# Editing an antibody Fv against a DUF4911 domain-containing protein

Target, a DUF4911 domain-containing protein from a Nitrospinota bacterium: MSLAHKPASTRAQRILLRCAPSVIADVHAIVEACDNVAVVRTLDPEQSVVEIIATPDTFADALGLAQSLERILGAEILHPRPGAASGN

Starting Fv, with heavy (H:) and light (L:) chains each numbered sequentially: VH: QVHLVQSGAEVKKPGASVKVSCKASGYTFTDYLFHWVRQAPGQRLEWMGWILPGFGKARYSQKFQDRVTITRDTSASTAYMELSSLRSEDTAVYYCALFWNPKSPTYFDIWGQGTMVTVSS VL: DIVMTQSPDSLAVSLGERATINCKSSQNRYDSKYTSDRLAWYQQKPGQPPKLLFYWASTRASGVPDRFSGSGSGTDFTLTISSLQAEDVAVYYCHQDPLSSSTFGGGTKVEIK

Here is the predicted structure of the unmutated complex.
């Protein structure tokens, strides 16, 4: 038993990202190019909100990717809030 | 001042490979996508692909995906483009380019000086 | 893939006269959310890398002189130099999105008559 009786979380974790409608396709292209980090879908094309879905094992990488999208595409992470501790 | 400085001109034979470097300075290397674009003499500009330096992941144009590999070395702030199985029609100037502007996030803003690659027998 | 067709292939214009360059896209480039078209213009002088002039069809990049203007929408776009100067001798390219299926027009060479 490698785990000391703590249940491992296997639930998907989400990141919500606001971005301009004109860059939604670019967000998808960048996330999809980063193999096995996360799945991306558009929640609201009018409000330009996309969801990036990761496992607990990939969440840190997915969050780093979302932070890169803020710098590269002018996106805004809506959830989790900046500076908030991860609830894992 | 943001600068992209590319490696020098190369002469190659058909069937060989070439690897062009692009060294970035004046900013945080991992914050920008690096694009590679080429231009054969008298021809239009052709996009080849990009890399996200923080993750080392690249996306390639369909035309080049079987022959191009784009990589980076974050400790050297340098991106690389390698094109294999060279042919005479690969004779071109190869550019690296990047952008960082929320109002023009998908358009190239900063370009390297270009690297001439000549493929001849 | 989106095909970008420029016309003319070359253009000779007297100093001080108007130069007009056209670009036609095989697909509509308009983005209704930004009320703008996803199209850029580049200038390239011999031996130099391209320089961005306009993005979103008509938005001027930093340092681009007022004599340049970008216009058009949908599938038909125009770059205009209202009074050609010697330093404007170059090849001009239209361009759409670099991230998915980036394509450039064939270029228009502008020369002094």
């Amino acid at each position: 038993m490698s785990l000391a009786h703590k249940p491992a979380s296997t639930r998907a974790q989400r990141i919500l990202l606001r971005c301009a409608p004109s860059v939604i396709a670019d967000v998808h292209a960048i996330v999809e190019a980063c193999d096995n980090v996360a799945v991306v879908r558009t929640l609201d094309p009018e409000q330009s909100v996309v969801e990036i879905i990761a496992t607990p094992d990939t969440f840190a990488d997915a969050l780093g990717l979302a932070q890169s999208l803020e710098r590269i595409l002018g996106a805004e992470i809506l959830h989790p809030r900046p500076g908030a501790a991860s609830g894992n | 001042q943001v600068h992209l400085v590319q490696s020098g001109a190369e002469v190659k034979k058909p069937g060989a490979s070439v690897k062009v470097s692009c060294k970035a300075s004046g900013y945080t290397f991992t914050d920008y996508l690096f694009h590679w674009v080429r231009q054969a003499p008298g021809q239009r500009l052709e996009w080849m692909g990009w890399i996200l330096p923080g993750f080392g992941k690249a996306r390639y144009s369909q035309k080049f995906q079987d022959r191009v590999t784009i990589t980076r070395d974050t400790s050297a702030s340098t991106a690389y483009m390698e094109l294999s199985s060279l042919r005479s029609e690969d004779t071109a100037v190869y550019y690296c380019a990047l952008f960082w502007n929320p109002k023009s996030p998908t358009y190239f803003d900063i370009w390297g000086q270009g690297t001439m690659v000549t493929v001849s027998s | 893939d989106i095909v970008m067709t420029q016309s003319p292939d070359s253009l000779a214009v007297s100093l001080g006269e108007r130069a007009t360059i056209n670009c036609k896209s095989s697909q509509n480039r308009y983005d209704s959310k930004y009320t703008s078209d996803r199209l850029a213009w580049y200038q390239q002088k011999p031996g130099q890398p391209p320089k961005l002039l306009f993005y979103w069809a008509s938005t001027r990049a930093s340092g681009v002189p007022d004599r340049f203007s970008g216009s058009g929408s949908g599938t038909d776009f125009t770059l205009t130099i209202s009074s050609l100067q010697a330093e404007d001798v170059a090849v001009y390219y239209c361009h759409q999105d670099p991230l998915s299926s980036s394509t450039f027009g064939g270029g228009t060479k502008v020369e002094i008559k």

All structures and binding effects described here are predicted by computer rather than measured at the bench.

## H:p.Leu33Trp and H:p.Trp100Ser

The mutant with H:p.Leu33Trp and H:p.Trp100Ser ranks lower than the starting design. Originally, H:Leu33 in CDR-H1 rests against target Ile72, while H:Trp100 in CDR-H3 makes no lasting contact. An indole at H:33 may crowd that hydrophobic pairing, but the mutant cannot be placed reliably enough to tell.

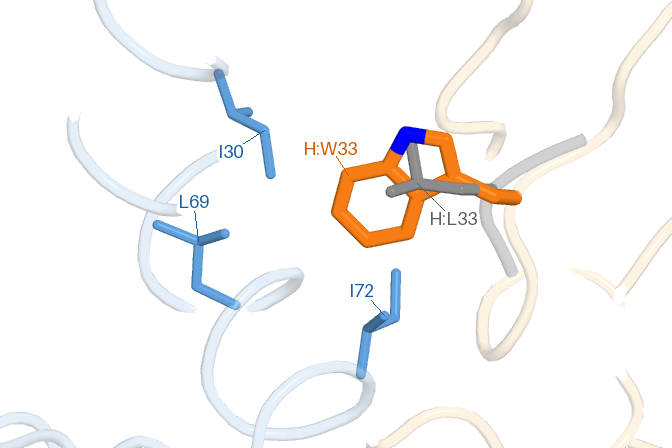
H:p.Leu33Trp near target Ile30, Leu69 and Ile72, with the old side chain gray, the new one orange and target residues blue. The close-ups each come from a single predicted structure, whose polar contacts are dashed; the description keeps to bonds found in a majority of the models.

## H:p.Leu52Arg and H:p.Arg59Ile

Combining H:p.Leu52Arg with H:p.Arg59Ile in CDR-H2 is predicted to be damaging. In the running best, H:Leu52 meets target Ile72, and H:Arg59 grazes target Ala29 and Ala33. The new binding mode is uncertain, though bringing a charge against nonpolar surface could be costly.

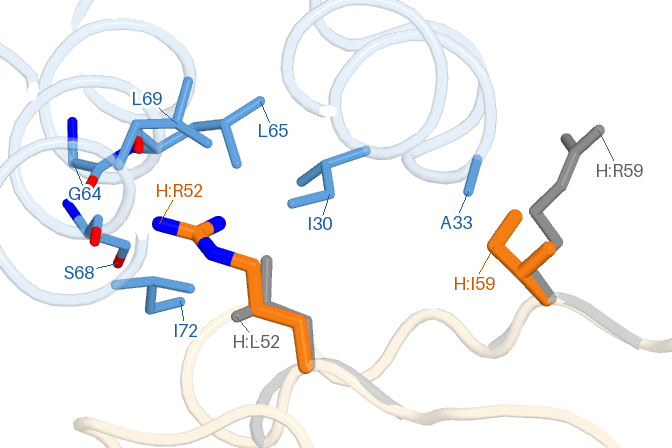
H:p.Leu52Arg and H:p.Arg59Ile overlaid on the earlier pose, with target Ile30, Ala33 and Ile72.

## H:p.Leu33Asn and H:p.Phe55Lys

With H:p.Leu33Asn and H:p.Phe55Lys, the Fv is less likely to bind, by the model. H:Phe55 in CDR-H2 normally covers target Cys34, Asp61, Gly64 and Leu65. No convincing complex emerges, perhaps because polar side chains replace both this ring and the leucine against target Ile72.

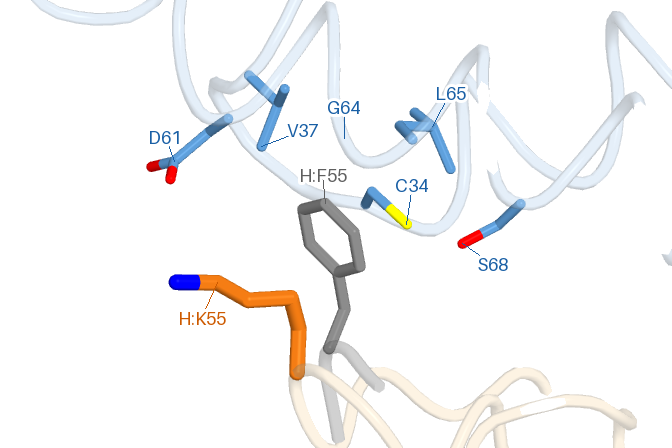
H:p.Phe55Lys overlaid on the earlier pose, with target Cys34, Asp61 and Leu65.

## H:p.Leu52Trp and H:p.Pro105Tyr

The H:p.Leu52Trp and H:p.Pro105Tyr mutant scores below the running best. Tryptophan may be too bulky beside target Ile72. H:Pro105 has no regular target partner, but losing its rigid ring could loosen CDR-H3. Without a dependable structure, both explanations stay open.

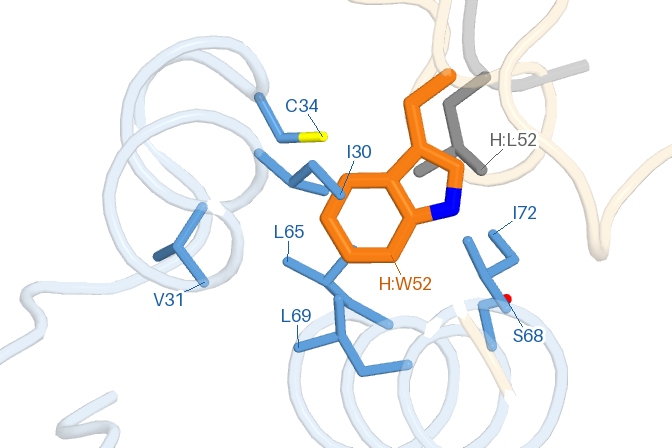
H:p.Leu52Trp overlaid on the earlier pose, with target Ile30, Leu65 and Ile72.

## H:p.Asp31Tyr and H:p.Pro102Val

A weaker binder is expected from H:p.Asp31Tyr with H:p.Pro102Val. H:Asp31 in CDR-H1 forms a salt bridge with target Arg71, whereas H:Pro102 makes no consistent contact. The mutant's placement is unclear, but neutral tyrosine cannot keep the charge pair, a plausible cost.

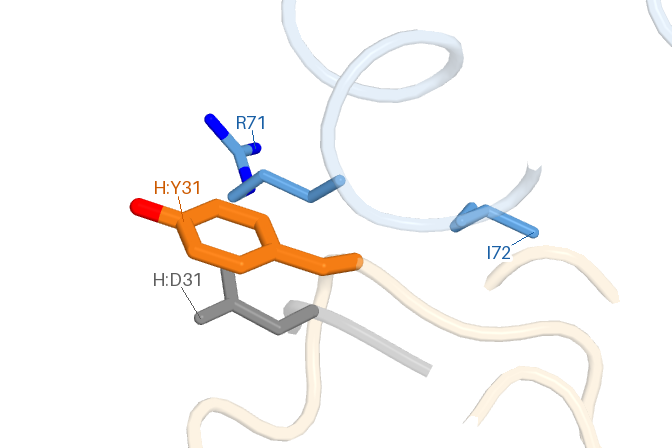
H:p.Asp31Tyr overlaid on the earlier pose, with target Arg71 and Ile72.

## H:p.Trp50Leu and L:p.Leu99Arg

H:p.Trp50Leu plus L:p.Leu99Arg ranks lower. H:Trp50 in CDR-H2 lies across target Ile30 and Ala33, and L:Leu99 in CDR-L3 leans on target Asp26. Arginine could in principle pair with that aspartate, yet no reliable arrangement appears. Losing the broad indole may outweigh any attraction.

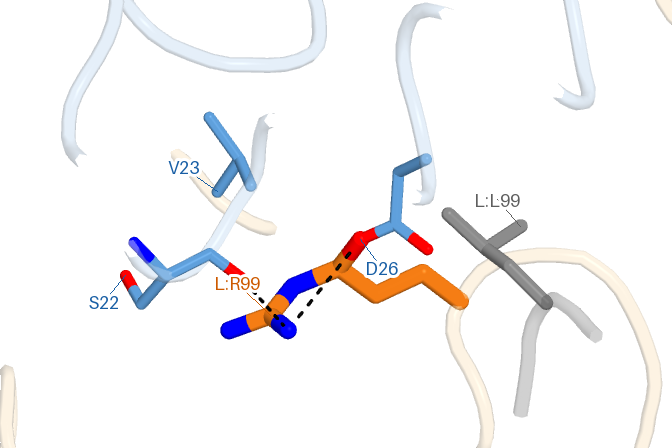
L:p.Leu99Arg with target Ser22, Val23 and Asp26.

## H:p.Leu52Glu and H:p.Phe99Tyr

H:p.Leu52Glu and H:p.Phe99Tyr are predicted to be tolerated, without displacing the running best. H:Glu52 trades packing against target Ile72 for a hydrogen bond to target Ser68, and H:Tyr99 brushes target Leu73. As the Fv shifts, H:Trp50 reaches target Ala29, while L:Leu99 adds contact with target Ile30 and a backbone hydrogen bond to target Asp26. These gains may offset the loss.

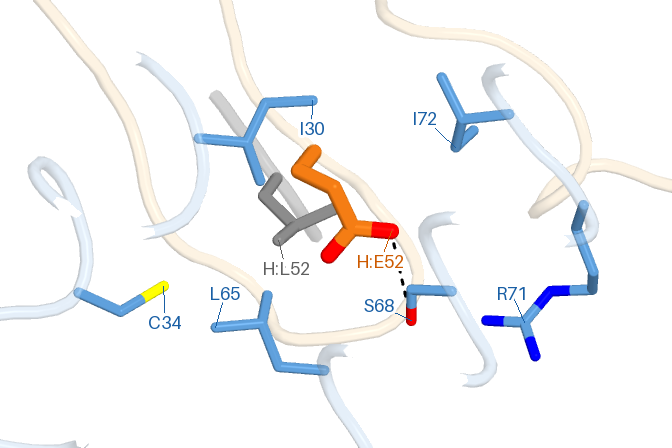
H:p.Leu52Glu with target Ser68, Arg71 and Ile72.

## H:p.Thr106Ser and L:p.Lys33Ile

By the model, H:p.Thr106Ser with L:p.Lys33Ile makes binding less likely. Beforehand, L:Lys33 in CDR-L1 sits against target Pro21, and H:Thr106 has no stable contact. The mutant's orientation is unresolved, and the contacts do not explain the drop.

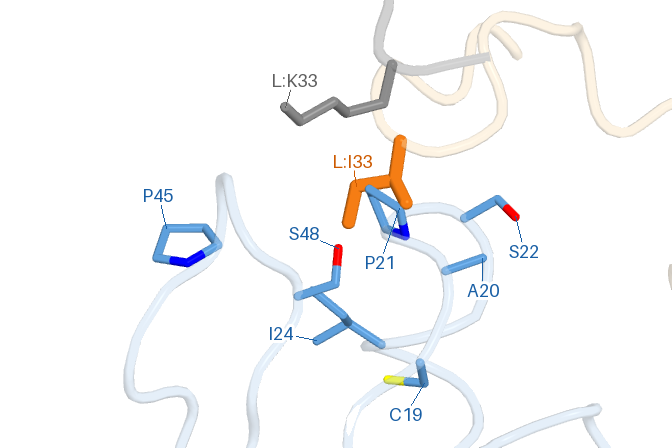
L:p.Lys33Ile overlaid on the earlier pose, with target Pro21, Ser22 and Pro45.

## H:p.Leu33Asn and L:p.Tyr34Pro

Pairing H:p.Leu33Asn with L:p.Tyr34Pro scores about level with the running best, which stays. H:Asn33 only skims target Ile72, and L:Pro34 loses tyrosine's contact with target Ser22. A shift brings H:Trp100 onto target Asp26 and H:Pro102 onto target Leu73, possibly compensating. Asparagine's acceptance here casts suspicion on its earlier partner, H:p.Phe55Lys.

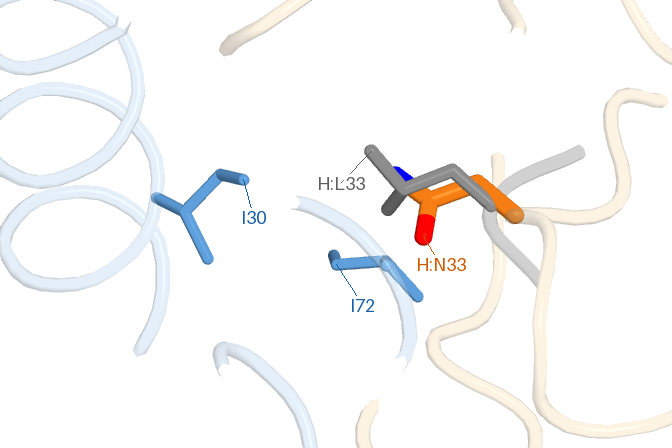
H:p.Leu33Asn with target Ile30 and Ile72.

## H:p.Leu52Tyr and H:p.Lys57Asn

The mutant carrying H:p.Leu52Tyr and H:p.Lys57Asn is expected to be a weaker binder. Both edits alter CDR-H2 contacts: H:Leu52 with target Ile72, and H:Lys57 with target Cys34. Burying a hydroxyl or shortening the lysine might hurt, but there is no trustworthy pose to check.

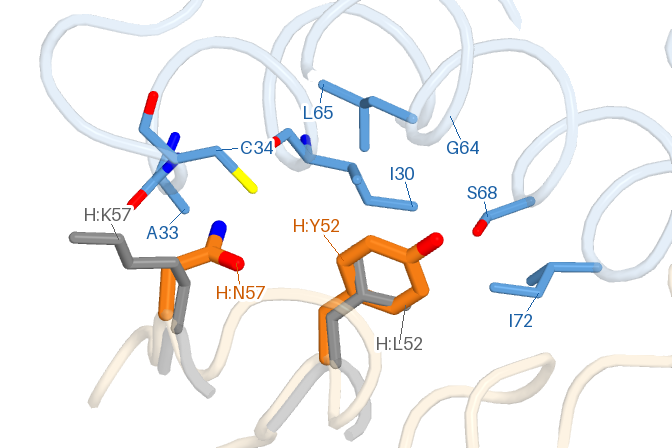
H:p.Leu52Tyr and H:p.Lys57Asn overlaid on the earlier pose, with target Ala33, Cys34 and Ile72.

## H:p.Ser104Leu and L:p.Ser32Asn

Together, H:p.Ser104Leu and L:p.Ser32Asn are predicted to be advantageous, and both enter the running best. Neither site, in CDR-H3 and CDR-L1 respectively, holds a target contact before or after. The Fv settles differently, but direct contacts do not account for the gain.

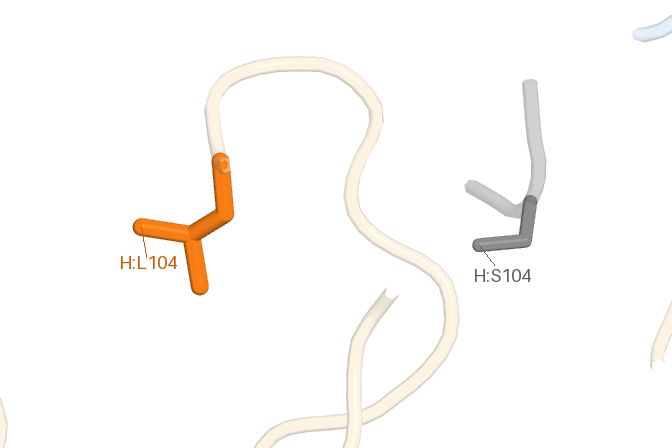
H:p.Ser104Leu, with the earlier binder overlaid on the mutant's pose and no target residue near enough to draw.

## H:p.Leu52Phe and H:p.Lys103Gly

H:p.Leu52Phe with H:p.Lys103Gly scores below the new running best. In that design, H:Leu52 touches target Ile30, while H:Lys103 in CDR-H3 lies along target Arg71 and Ile72 and hydrogen-bonds to the arginine's backbone. The mutant has no well-defined pose. Removing the lysine while enlarging H:52 may unsettle the fit.

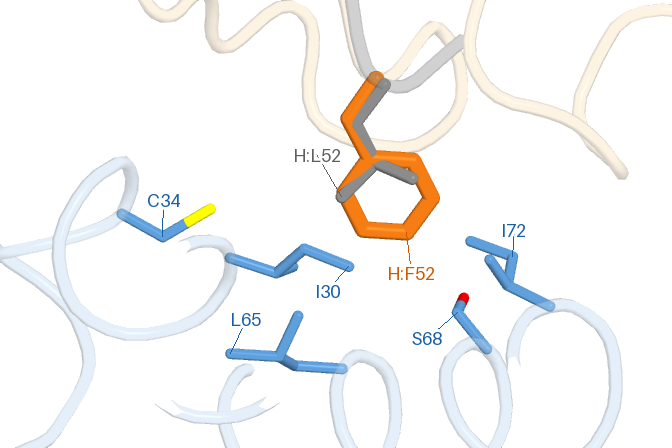
H:p.Leu52Phe with target Ile30, Cys34 and Ile72.

## H:p.Lys103Gly and L:p.Pro98Leu

The H:p.Lys103Gly and L:p.Pro98Leu mutant ranks higher and becomes the running best. H:Gly103 gives up lysine's contacts and just grazes target Val23 and Leu73. L:Leu98 lightly meets target Ala25 and Asp26, where proline had no lasting contact.

The benefit may be indirect: L:Tyr34 gains packing against target Pro21, L:Trp56 against target Ser22, and L:Leu99 forms a backbone hydrogen bond to target Asp26. The lysine therefore seems dispensable in this setting.

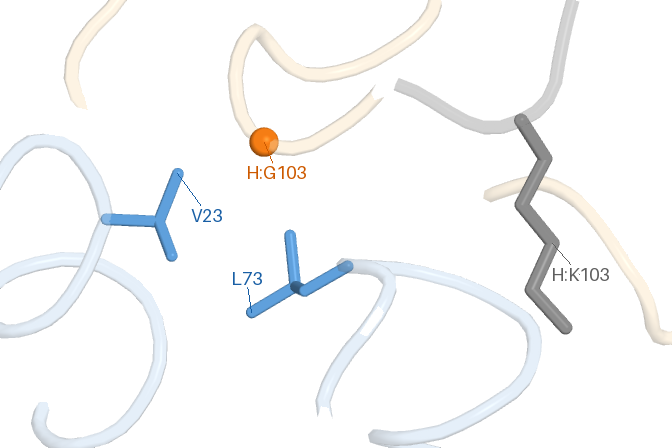
H:p.Lys103Gly near target Val23 and Leu73, with the earlier binder overlaid on the mutant's pose.

## H:p.Leu52Phe and H:p.Tyr107Val

H:p.Leu52Phe plus H:p.Tyr107Val ranks about the same and is not kept. Where leucine meets target Ile72, H:Phe52 also reaches target Ile30, Cys34, Leu65 and Ser68. H:Leu33 picks up target Ile30, and H:Lys57 target Ala33, while H:107 remains unengaged. More packing does not guarantee stronger predicted binding.

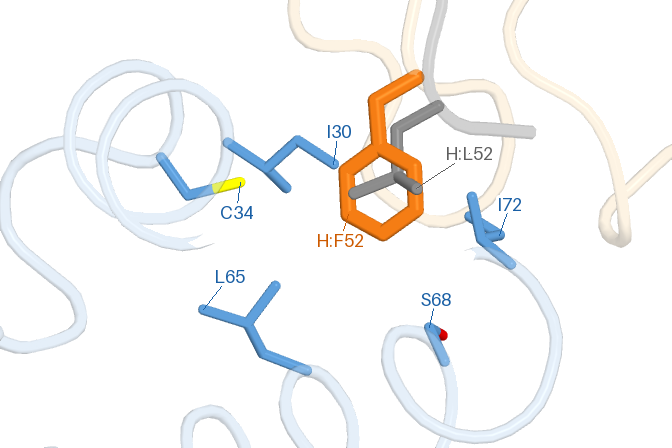
H:p.Leu52Phe among target Ile30, Cys34, Leu65, Ser68 and Ile72.

## L:p.Tyr34Ala and L:p.Thr35Gln

The CDR-L1 edits L:p.Tyr34Ala and L:p.Thr35Gln are predicted to be damaging. L:Ala34 touches target Ser22 but loses tyrosine's packing against target Pro21 and hydrogen bond to target Glu46. L:Gln35 drops threonine's faint contacts with target Ser22 and Ala25.

The backbone bond from L:Leu99 to target Asp26 also disappears. Gains elsewhere, including a backbone hydrogen bond from H:Phe55 to target Ser68, apparently fall short.

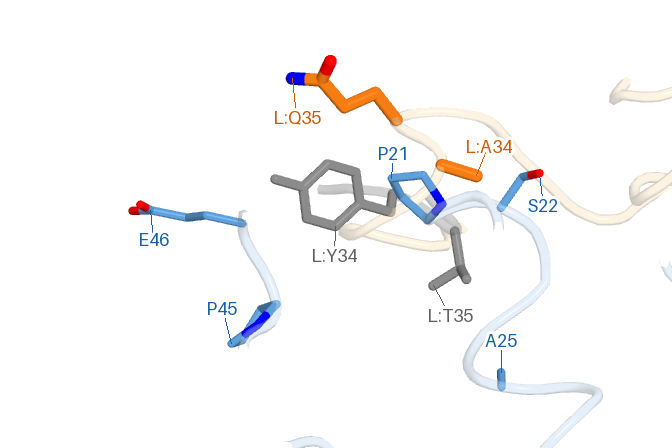
L:p.Tyr34Ala and L:p.Thr35Gln with target Pro21, Ser22, Ala25 and Glu46.

## H:p.Leu104Phe and L:p.Leu99Ala

By the model, binding is about as likely with H:p.Leu104Phe and L:p.Leu99Ala, so the running best stands. H:Phe104 presses against target Ile72, Leu73 and Gly74, which leucine only brushes. L:Ala99 keeps the packing against target Asp26 and Ile30 and the backbone hydrogen bond, which needs no long side chain.

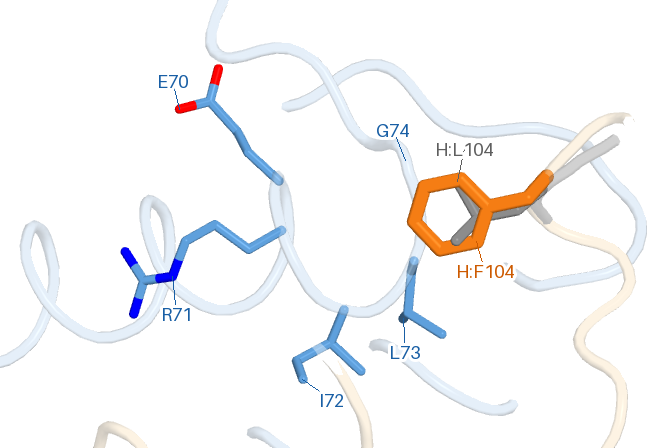
H:p.Leu104Phe with target Ile72, Leu73 and Gly74.

## H:p.Leu52Phe and H:p.Gly54Glu

A stronger binder is expected from H:p.Leu52Phe with H:p.Gly54Glu, and both are carried forward. H:Phe52 again extends beyond target Ile72 to target Ile30, Cys34, Leu65 and Ser68. H:Glu54 forms a salt bridge with target Arg71, where glycine had no steady partner. H:Leu33, H:Trp50 and H:Lys57 gain target Ile30, Ala29 and Ala33, respectively.

Similar phenylalanine packing brings no gain alongside H:p.Tyr107Val, so the charge pair may matter, although H:p.Gly54Glu is never tested alone.

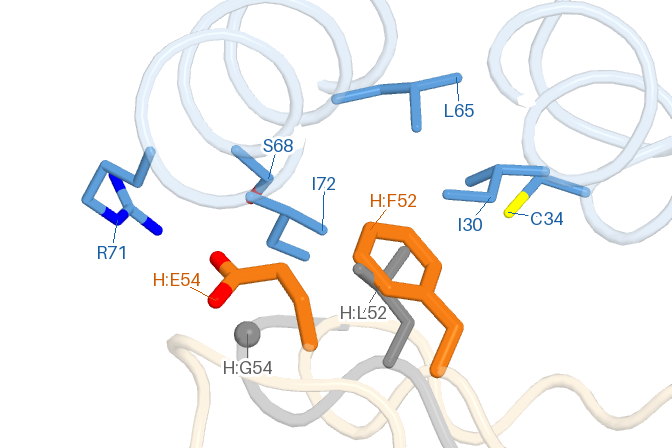
H:p.Leu52Phe and H:p.Gly54Glu with target Ile30, Leu65, Arg71 and Ile72.

## H:p.Tyr107Val and L:p.Asp37Lys

H:p.Tyr107Val and L:p.Asp37Lys are predicted to be tolerated, but are not retained. Neither position engages the target before or after, which may explain why losing a CDR-H3 ring and reversing a CDR-L1 charge changes little.

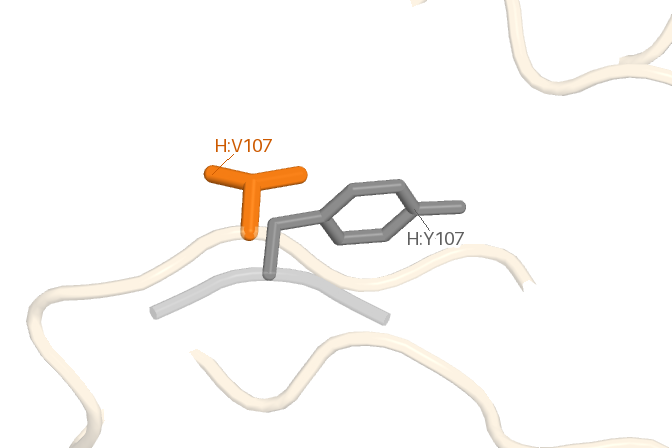
H:p.Tyr107Val, with no target residue near enough to draw.

## The resulting design

The overall best carries H:p.Leu52Phe, H:p.Gly54Glu, H:p.Lys103Gly, H:p.Ser104Leu, L:p.Ser32Asn and L:p.Pro98Leu. It ranks far higher than the start, and its interface is predicted with confidence.

Its sequence: VH: QVHLVQSGAEVKKPGASVKVSCKASGYTFTDYLFHWVRQAPGQRLEWMGWIFPEFGKARYSQKFQDRVTITRDTSASTAYMELSSLRSEDTAVYYCALFWNPGLPTYFDIWGQGTMVTVSS VL: DIVMTQSPDSLAVSLGERATINCKSSQNRYDNKYTSDRLAWYQQKPGQPPKLLFYWASTRASGVPDRFSGSGSGTDFTLTISSLQAEDVAVYYCHQDLLSSSTFGGGTKVEIK

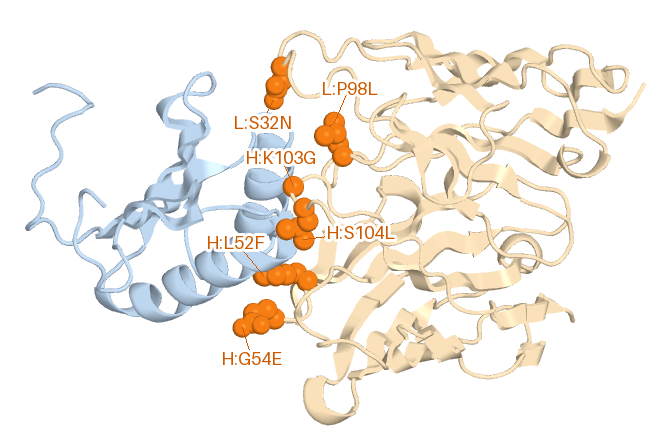
The whole final complex, with the target pale blue, the binder pale orange and side chains that differ from the start as orange spheres.

## What this target wants from a binder

The predictions favor an aromatic CDR-H2, with H:Trp50, H:Phe52 and H:Phe55 covering the largely nonpolar surface around target Ile30, Cys34, Leu65 and Ile72, flanked by H:Leu33 and H:Lys57. They also favor complementary charges: acidic H:Asp31 and H:Glu54 for target Arg71, and basic L:Arg38 for target Asp26.

Further support comes from the L:Tyr34 ring on target Pro21, H:Pro102 on target Val23 and Leu73, and H:Asn101 hydrogen-bonding to the backbone of target Ile72. At L:99, leucine or alanine can supply the backbone bond to target Asp26.

The predictions argue against arginine, tryptophan or tyrosine at H:52, tryptophan at H:33, and removing the H:31 acid or the rings at H:50 and H:55. Trimming L:Tyr34 also looks risky once it engages target Pro21. These cautions all come from paired edits, and the same edit can fare differently with another partner or background.